Designing a minibinder for a Rhodohalobacter plasmid stabilization protein

The starting design is an 89-residue minibinder: MSPLRRLRFLLRLFSRPRRRFRRVIRRVRRRIRRGFSDDPEDLRDLIESLFPFFLYADDDLSDETLAEILEAQIRRAARRARRRRRRRR

Its target is a plasmid stabilization protein from Rhodohalobacter, possibly a single domain of it: MASREVIWTKTAAKQRRFILKYWVEKTGSSDFSLSLLYESEERIDQLLSHPYSGQKADYPDTRVLSLGHFSIFYKIIKNNIVITAFWDNRQDPKKLIKELRKEE

Predicted starting complex, target first:
């Protein structure tokens, strides 16, 4: 049986990169953004062993991990973890729904 | 996570969308193995030098241009590491 993999959608990858850029620019340092990058990768990597550990999201067939003020949205497709959004929880929720629809 | 593991994660993320980065990543790993530095401060300095290019390398830069920039950053970090070792002796 094929091993489980983590797959990032283009949308989710761009969302995380935008957030990382924002914090480098806001703080003048890479420290927070590097920490967020590594912590997000560790949390997502835990899904390889526990794919259903995220809470069910208010969007069909989608689960969410909390990471501080951020949420990581994912689906399980053919045994793979597909990251569909990386979101700052302080942003407009209507925008989040729009972004999740892009990954249907 | 150790600085070396952090560097390896960053380089893997660089290489995911682009085939040519696998070659640059092999070069970086080989240079680290051949004695770039085992000092955590030097490895953190290299990470800090490369990370902005991870953030700001969008689809408009050619893979060749980005590889050249990354290699220049590695050379600069190596020179800083050599200076740091001399001052500490």
């Amino acid at each position: 049986m094929a091993s489980r993999e983590v797959i990032w959608t283009k949308t989710a990858a761009k969302q995380r990169r935008f957030i990382l850029k924002y914090w480098v620019e806001k703080t003048g340092s890479s420290d927070f953004s590097l920490s967020l990058l590594y912590e997000s990768e560790e949390r997502i990597d835990q899904l390889l062993s526990h794919p259903y550990s995220g809470q069910k999201a208010d969007y069909p067939d989608t689960r969410v991990l909390s990471l501080g003020h951020f949420s990581i949205f994912y689906k399980i497709i053919k045994n793979n973890i597909v990251i569909t959004a990386f979101w700052d929880n302080r942003q407009d929720p209507k925008k989040l729904i729009k972004e999740l629809r892009k990954e249907e | 996570m150790s600085p070396l593991r952090r560097l390896r994660f960053l380089l893997r993320l660089f290489s995911r969308p682009r085939r040519r980065f696998r070659r640059v990543i092999r070069r970086v790993r080989r240079r680290i193995r051949r004695g770039f530095s085992d000092d955590p401060e030097d490895l953190r300095d290299l990470i800090e030098s490369l990370f902005p290019f991870f953030l700001y390398a969008d689809d408009d830069l050619s893979d060749e241009t980005l590889a050249e920039i990354l290699e220049a950053q590695i050379r600069r970090a190596a020179r800083r590491a050599r200076r740091r070792r001399r001052r500490r002796r």

Every structure and binding effect here comes from computed models of the complex, and none is measured.

The binder rests its first and third helices against a largely helical surface. Its N-terminal M1 and, in helix 1, R6 lie against target Y38, while L13 meets target L37. In helix 3, I47 touches target L34, F51 covers target S30, S33 and L34, and L55 sits against target L20, K21 and V24. Binder Y56 leans on target K21 and hydrogen-bonds to target E25, and binder E48 lies near the like-charged target D31.

Each mutant is built on and compared with the template, the best design so far. All substitutions are in the binder, and target residues are always identified as such.

1. R6 touches target Y38, and F51 covers target S30, S33 and L34. Does R6->V + F51->I enhance predicted binding? No, it reduces it. The mutant cannot be placed reliably on the target. Both new side chains are smaller and beta-branched, which may cost contact area or helix stability, but their effects cannot be separated.

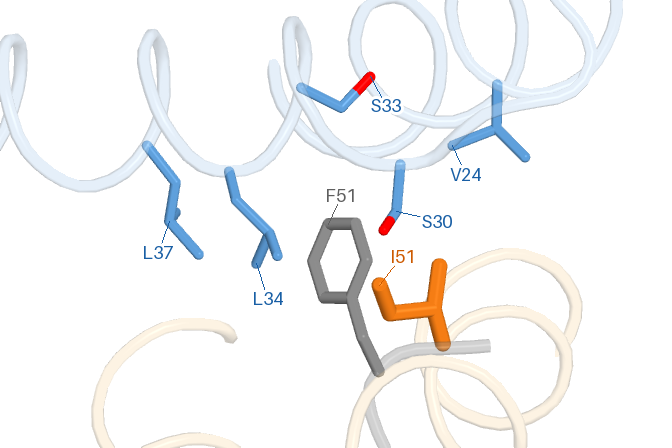
F51->I is shown with the old side chain in gray, the new one in orange, and target V24, S30, S33, L34 and L37 in blue. Dashes in these pictures mark polar contacts in a single prediction; the text goes by what most predictions agree on, which may be fewer bonds.

2. F9, in helix 1, grazes target Y38, while L55 fits against target L20, K21 and V24. What does F9->Y + L55->Y do to the modelled strength of the complex? It weakens it. No dependable pose emerges. Tyrosine may be too bulky for the leucine's site, though neither substitution is tested alone.

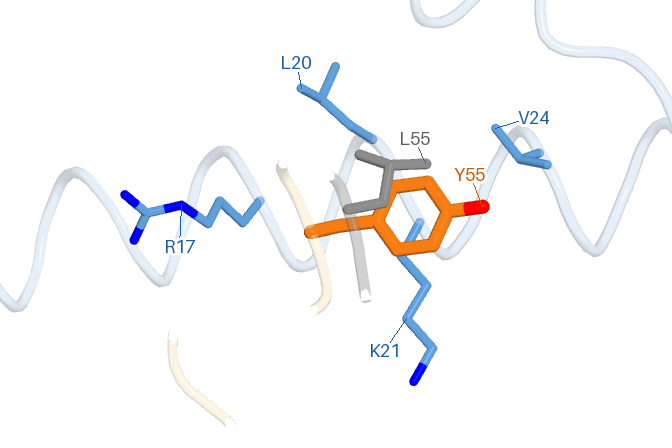
L55->Y is shown beside target R17, L20, K21 and V24.

3. F9->E + F51->R replaces the rings beside target Y38 and target L34, respectively, with charges. For predicted binding, is this an upgrade or a downgrade? A downgrade. The binder's position becomes uncertain, plausibly because charged groups are costly to bury against largely nonpolar neighbors.

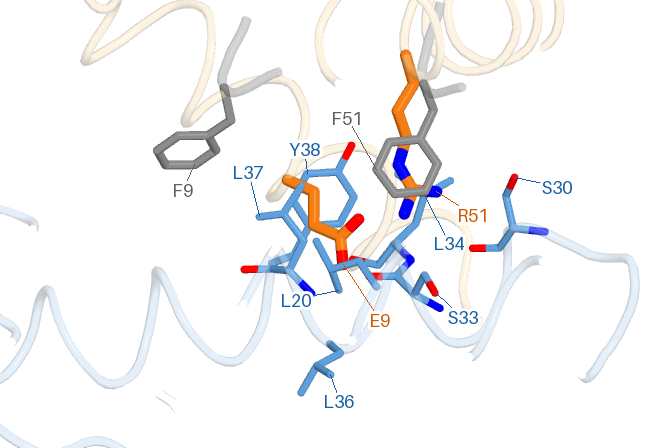
F9->E + F51->R is laid onto the template's pose, near target S33, L34, L37 and Y38.

4. Suppose someone swaps in F9->R + F51->L, changing the light contact with target Y38 and the ring over target S30, S33 and L34. Would that be a predicted upgrade? No, a downgrade. The model finds no convincing arrangement. Leucine keeps position 51 hydrophobic, so its different shape, the new charge at 9, or both could be responsible.

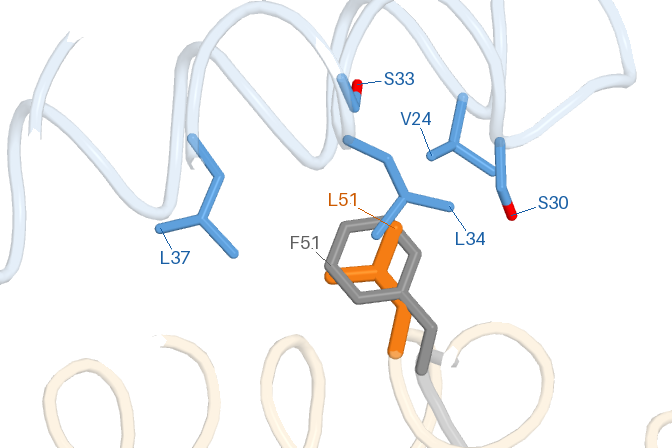
F51->L appears with target V24, S30, S33, L34 and L37.

5. F51->Y adds just a hydroxyl to the ring lying on target S30, S33 and L34. Does it enhance computed binding? No, it reduces it. Even this small addition leaves the pose unresolved, suggesting that the site lacks either room or a hydrogen-bond partner for the hydroxyl.

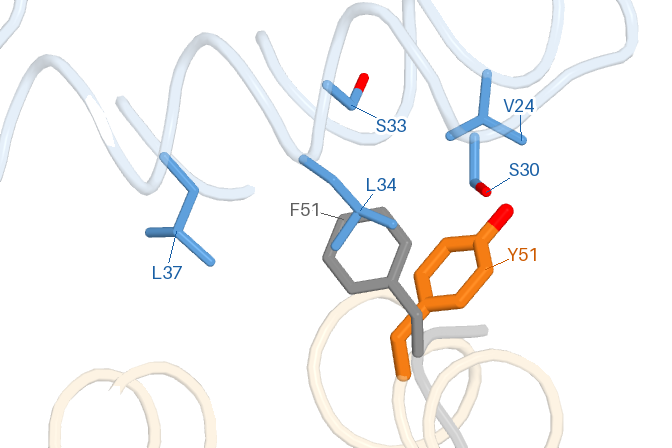
F51->Y appears among target V24, S30, S33, L34 and L37.

6. L10, in helix 1, only brushes target L37. What does L10->T do to the predicted strength of the complex? Nothing notable. T10 hydrogen-bonds to target Y38, and Y56 gains packing against target E25. The new polar contact may simply offset the loss of a helix-friendly leucine. The starting design remains the template.

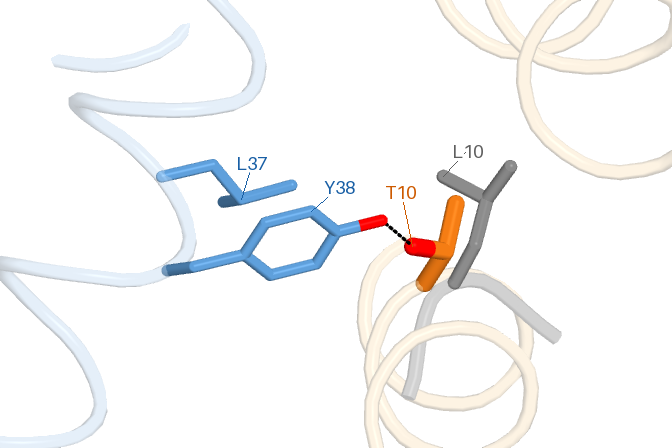
L10->T is shown next to target L37 and Y38.

7. M1 rests on target Y38, E48 sits near target D31, and F51 covers the patch around target L34. Is M1->K + E48->V + F51->T an upgrade or a downgrade for modelled binding? A downgrade. There is no trustworthy pose to inspect. Any relief of charge repulsion at 48 seems outweighed, perhaps by the loss of the ring at 51.

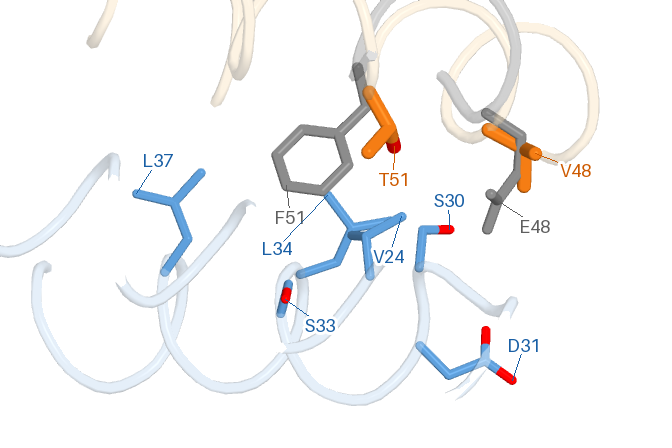
E48->V + F51->T is drawn with target S30, D31, S33 and L34.

8. Suppose F51->L is made alone, replacing the ring on target S30, S33 and L34. Would that improve predicted binding? No, it is a downgrade. Again the binder has no secure placement. With this substitution isolated, hydrophobicity appears insufficient: the patch probably suits phenylalanine's broad, flat face.

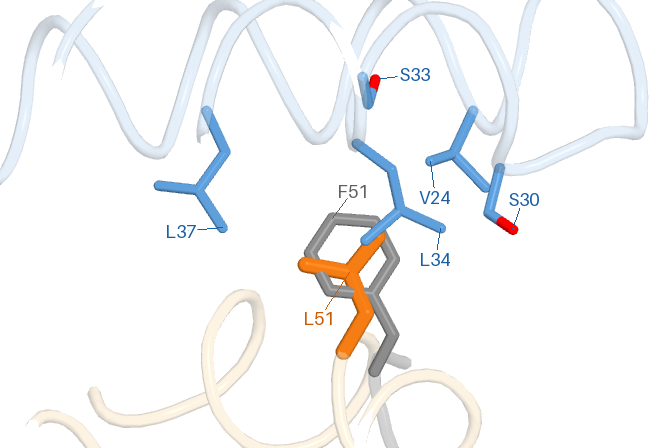
F51->L is seen against target V24, S30, S33, L34 and L37.

9. R6 lies against target Y38 from helix 1. Does R6->Q enhance predicted binding? Yes, it does. Q6 keeps that contact, and salt bridges appear elsewhere, from R5 to target E42 and from R12 to target E41 and D45. The benefit may be indirect, with glutamine letting this helix settle against the acidic patch. This mutant becomes the template.

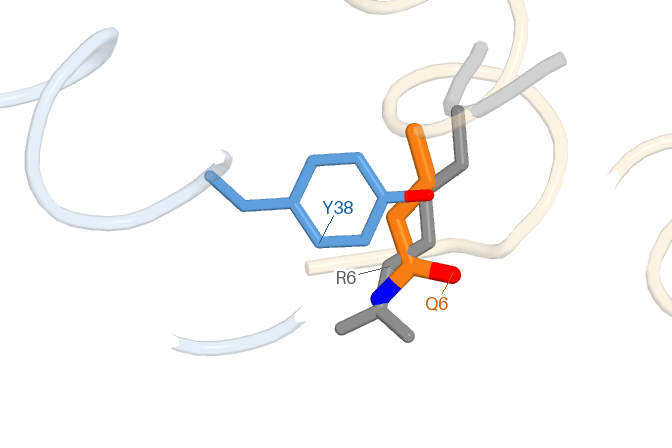
R6->Q is shown beside target Y38.

10. Y56 leans on target K21 and hydrogen-bonds to target E25. What does Y56->M do to the computed strength of the complex? It weakens it. M56 loses the hydrogen bond and only skims target K21. L10 and F51 gain some packing, but M1 leaves target Y38 and E42, and R5 loses its salt bridge. The tyrosine likely helps steady the whole binder.

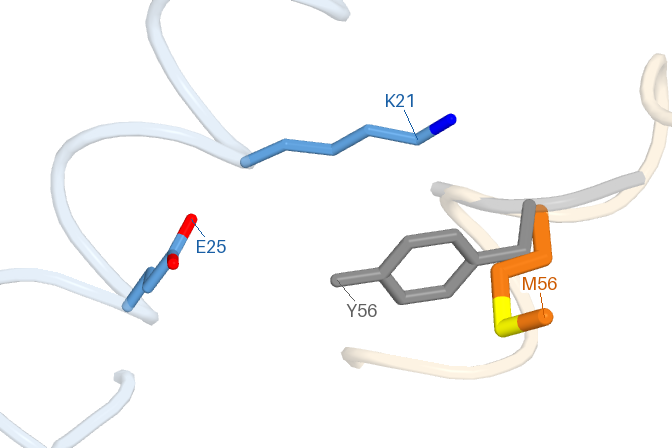
Y56->M appears with target K21 and E25.

11. In the template, F9 now rests on target Y38 and E41, while F54, in helix 3, grazes target R17 and L20. For predicted binding, is F9->Y + F54->Y an upgrade or a downgrade? An upgrade. Y9 keeps its contacts and also reaches target E42, and Y54 settles against target R17. Polar-tipped rings plausibly suit these charged surroundings, though either could supply the gain. Both enter the template.

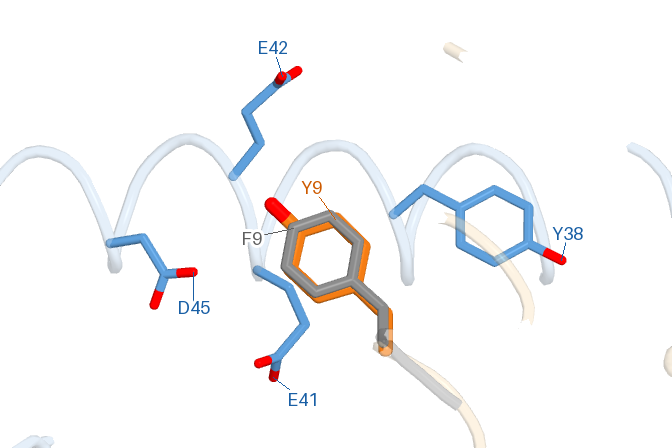
F9->Y is drawn with target Y38, E41, E42 and D45.

12. Q6 touches target Y38, I47 meets target L34, and L55 fits against target L20, K21 and V24. Would swapping in Q6->F + I47->P + L55->E be a modelled upgrade? No, a large downgrade. No credible complex is obtained. Proline may disrupt helix 3 and glutamate may bury a charge, but the individual costs are unknown.

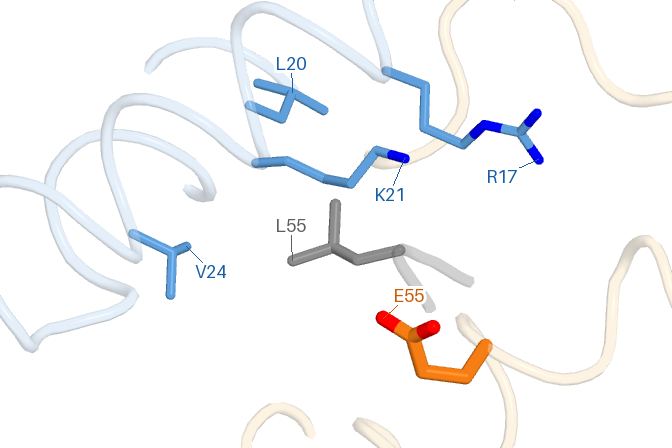
L55->E is laid onto the template's pose, beside target R17, L20, K21 and V24.

13. In the binder's loops, R16 touches target W8 and pairs with target E41 but lies near the positive target R16. Binder R19 has no steady partner, and D59 pairs with target R17. Does R16->E + R19->W + D59->E enhance predicted binding? Yes, greatly. E16 touches target A13 and forms salt bridges with target R16 and R17, W19 makes no lasting contact, and E59 keeps the existing bridge. L10 gains packing on target L37 and P17 on target K10, although binder R18 nears the like-charged target R17 and E48 loses a hydrogen bond to target S30. Turning repulsion into attraction at 16 is a plausible explanation, but it is not isolated. All three substitutions enter the template.

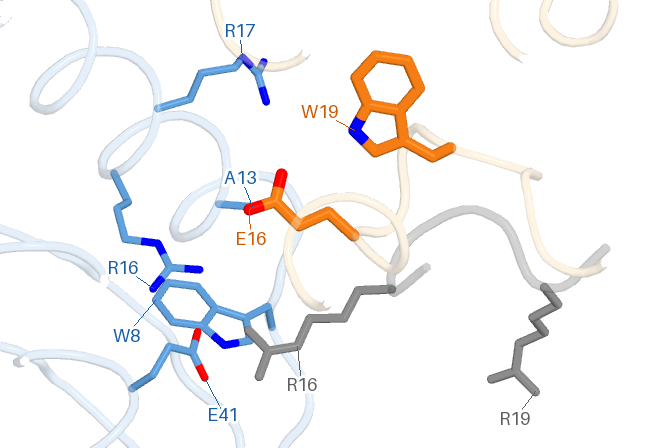
R16->E + R19->W is shown with target W8, A13, R16, R17 and E41.

14. Q6 rests on target Y38, while R29, in helix 2, has no consistent contact. What does Q6->R + R29->Y do to the modelled strength of the complex? It weakens it sharply. Neither new residue holds on to the target. M1 and Y9 lose target Y38 and R5 loses its salt bridge, despite new contacts from R12 and L13. The contacts do not explain why this end of the binder loosens.

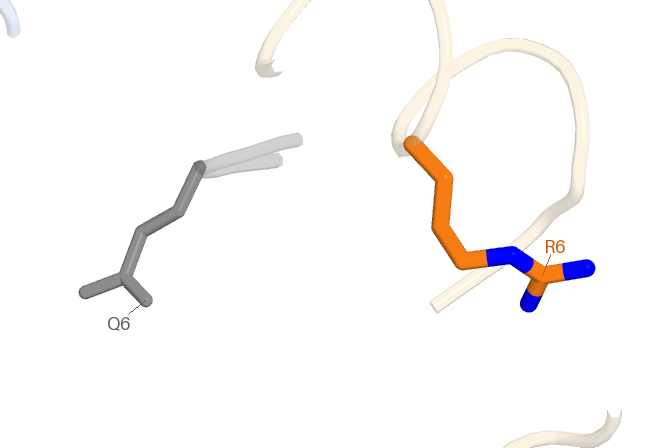
Q6->R is shown with the old binder laid onto the new pose and no target residue close enough to draw.

15. Q6 and L10 lie against target Y38 and L37, respectively. Is Q6->R + L10->V an upgrade or a downgrade for computed binding? Neither; it is a sideways move. R6 keeps the contact, V10 lightly brushes target L34, L37 and Y38, and E16 loses its bridge to target R17. A smaller side chain seems tolerable at 10, and the template stays.

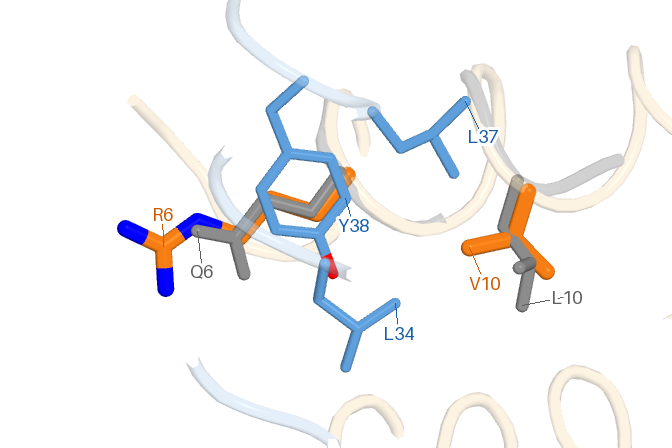
Q6->R + L10->V appears beside target L34, L37 and Y38.

16. R12 bridges to target E41 and D45, and E48 sits near target D31. Suppose someone swaps in R12->E + E48->D. Would that be a predicted upgrade? No, a steep downgrade. E12 disengages and the pose shifts: D48 touches target S29 and hydrogen-bonds to target S30, Q6 moves to target D31 and L34, and R5 loses its bridge. Repulsion between E12 and the acidic patch is a likely contributor, though D48 may share the responsibility.

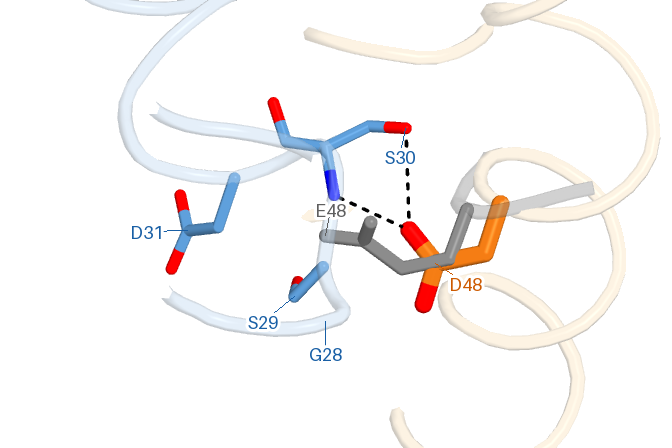
E48->D is shown near target G28, S29, S30 and D31, with the old binder laid onto the new pose.

17. Q6 touches target Y38, F51 now spans target L20, S30, S33 and L34, and Y56 engages target K21 and E25. Does Q6->R + F51->L + Y56->F enhance modelled binding? No, it reduces it. R6 stays on target Y38, but L51 reaches only target S30 and L34. F56 lies against target K21, V24 and E25 without the hydrogen bond. Either loss could matter.

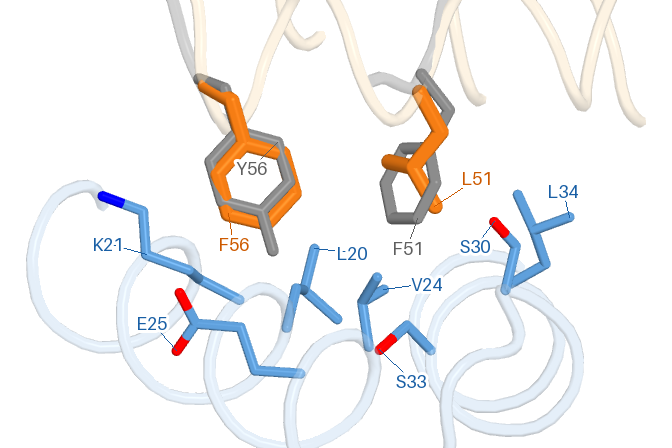
F51->L + Y56->F is drawn with target L20, K21, V24, E25, S30, S33 and L34.

18. Q6->R alone restores the original residue where glutamine meets target Y38. What does it do to the predicted strength of the complex? Nothing notable. Arginine makes the same contact, and the template keeps Q6. Glutamine's earlier advantage apparently depends on context, and the drop in mutant 14 probably involves R29->Y, alone or in combination.

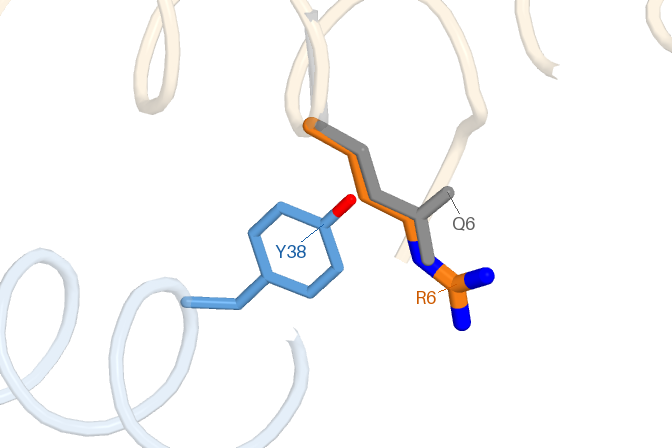
Q6->R is seen next to target Y38.

19. Y9 spreads over target Y38, E41 and E42, and L10 rests on target L37. For predicted binding, is Y9->A + L10->Y an upgrade or a downgrade? A large downgrade. A9 retains target Y38 and E41 but loses target E42, and Y10 hardly reaches target L37, although P17 gains contact with target W8. A ring at 10 seemingly cannot replace the one removed at 9.

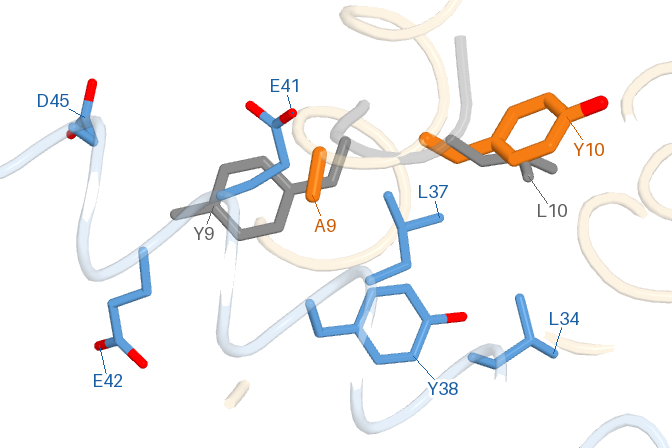
Y9->A + L10->Y appears with target L37, Y38, E41 and E42.

The best design overall is mutant 13, which carries R6->Q + F9->Y + R16->E + R19->W + F54->Y + D59->E. It is predicted to bind far better than the starting design, and its interface is modelled with confidence.

Its sequence is: MSPLRQLRYLLRLFSEPRWRFRRVIRRVRRRIRRGFSDDPEDLRDLIESLFPFYLYADEDLSDETLAEILEAQIRRAARRARRRRRRRR

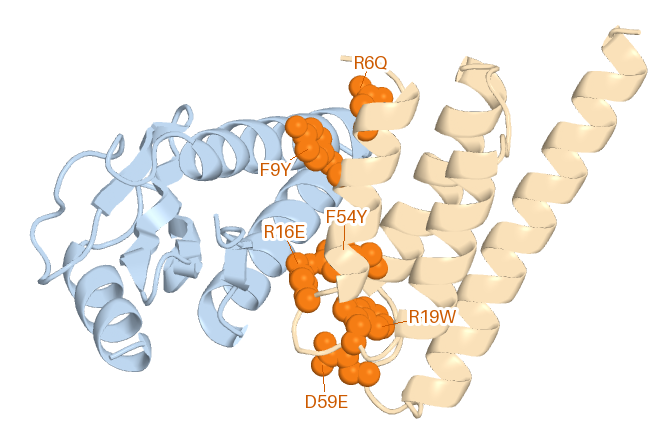
The whole final complex shows the target in pale blue and the binder in pale orange, with side chains that differ from the start as orange spheres.

The predictions favor a hydrophobic center flanked by complementary charges. Phenylalanine at 51, over target L20, S30, S33 and L34, has the clearest support, since even leucine or tyrosine alone fares worse. Around it, aliphatic L10, L13, I47 and L55 cover target L37, L34, L20 and V24. At the polar rim, the models favor tyrosine at 56, beside target K21 and E25, and, tested as a pair, tyrosines at 9 and 54.

For charge, the favored design sets R5 and R12 against target E41, E42 and D45, and E16 and E59 against the basic patch at target R16 and R17. Position 6 accepts glutamine or arginine in the final design, position 10 tolerates threonine or valine, and W19 has no evident interface role. The predictions argue against replacing F51 or Y56. Combined substitutions also suggest avoiding charges in the hydrophobic center, proline in helix 3, an acid at 12, and moving the ring from 9 to 10.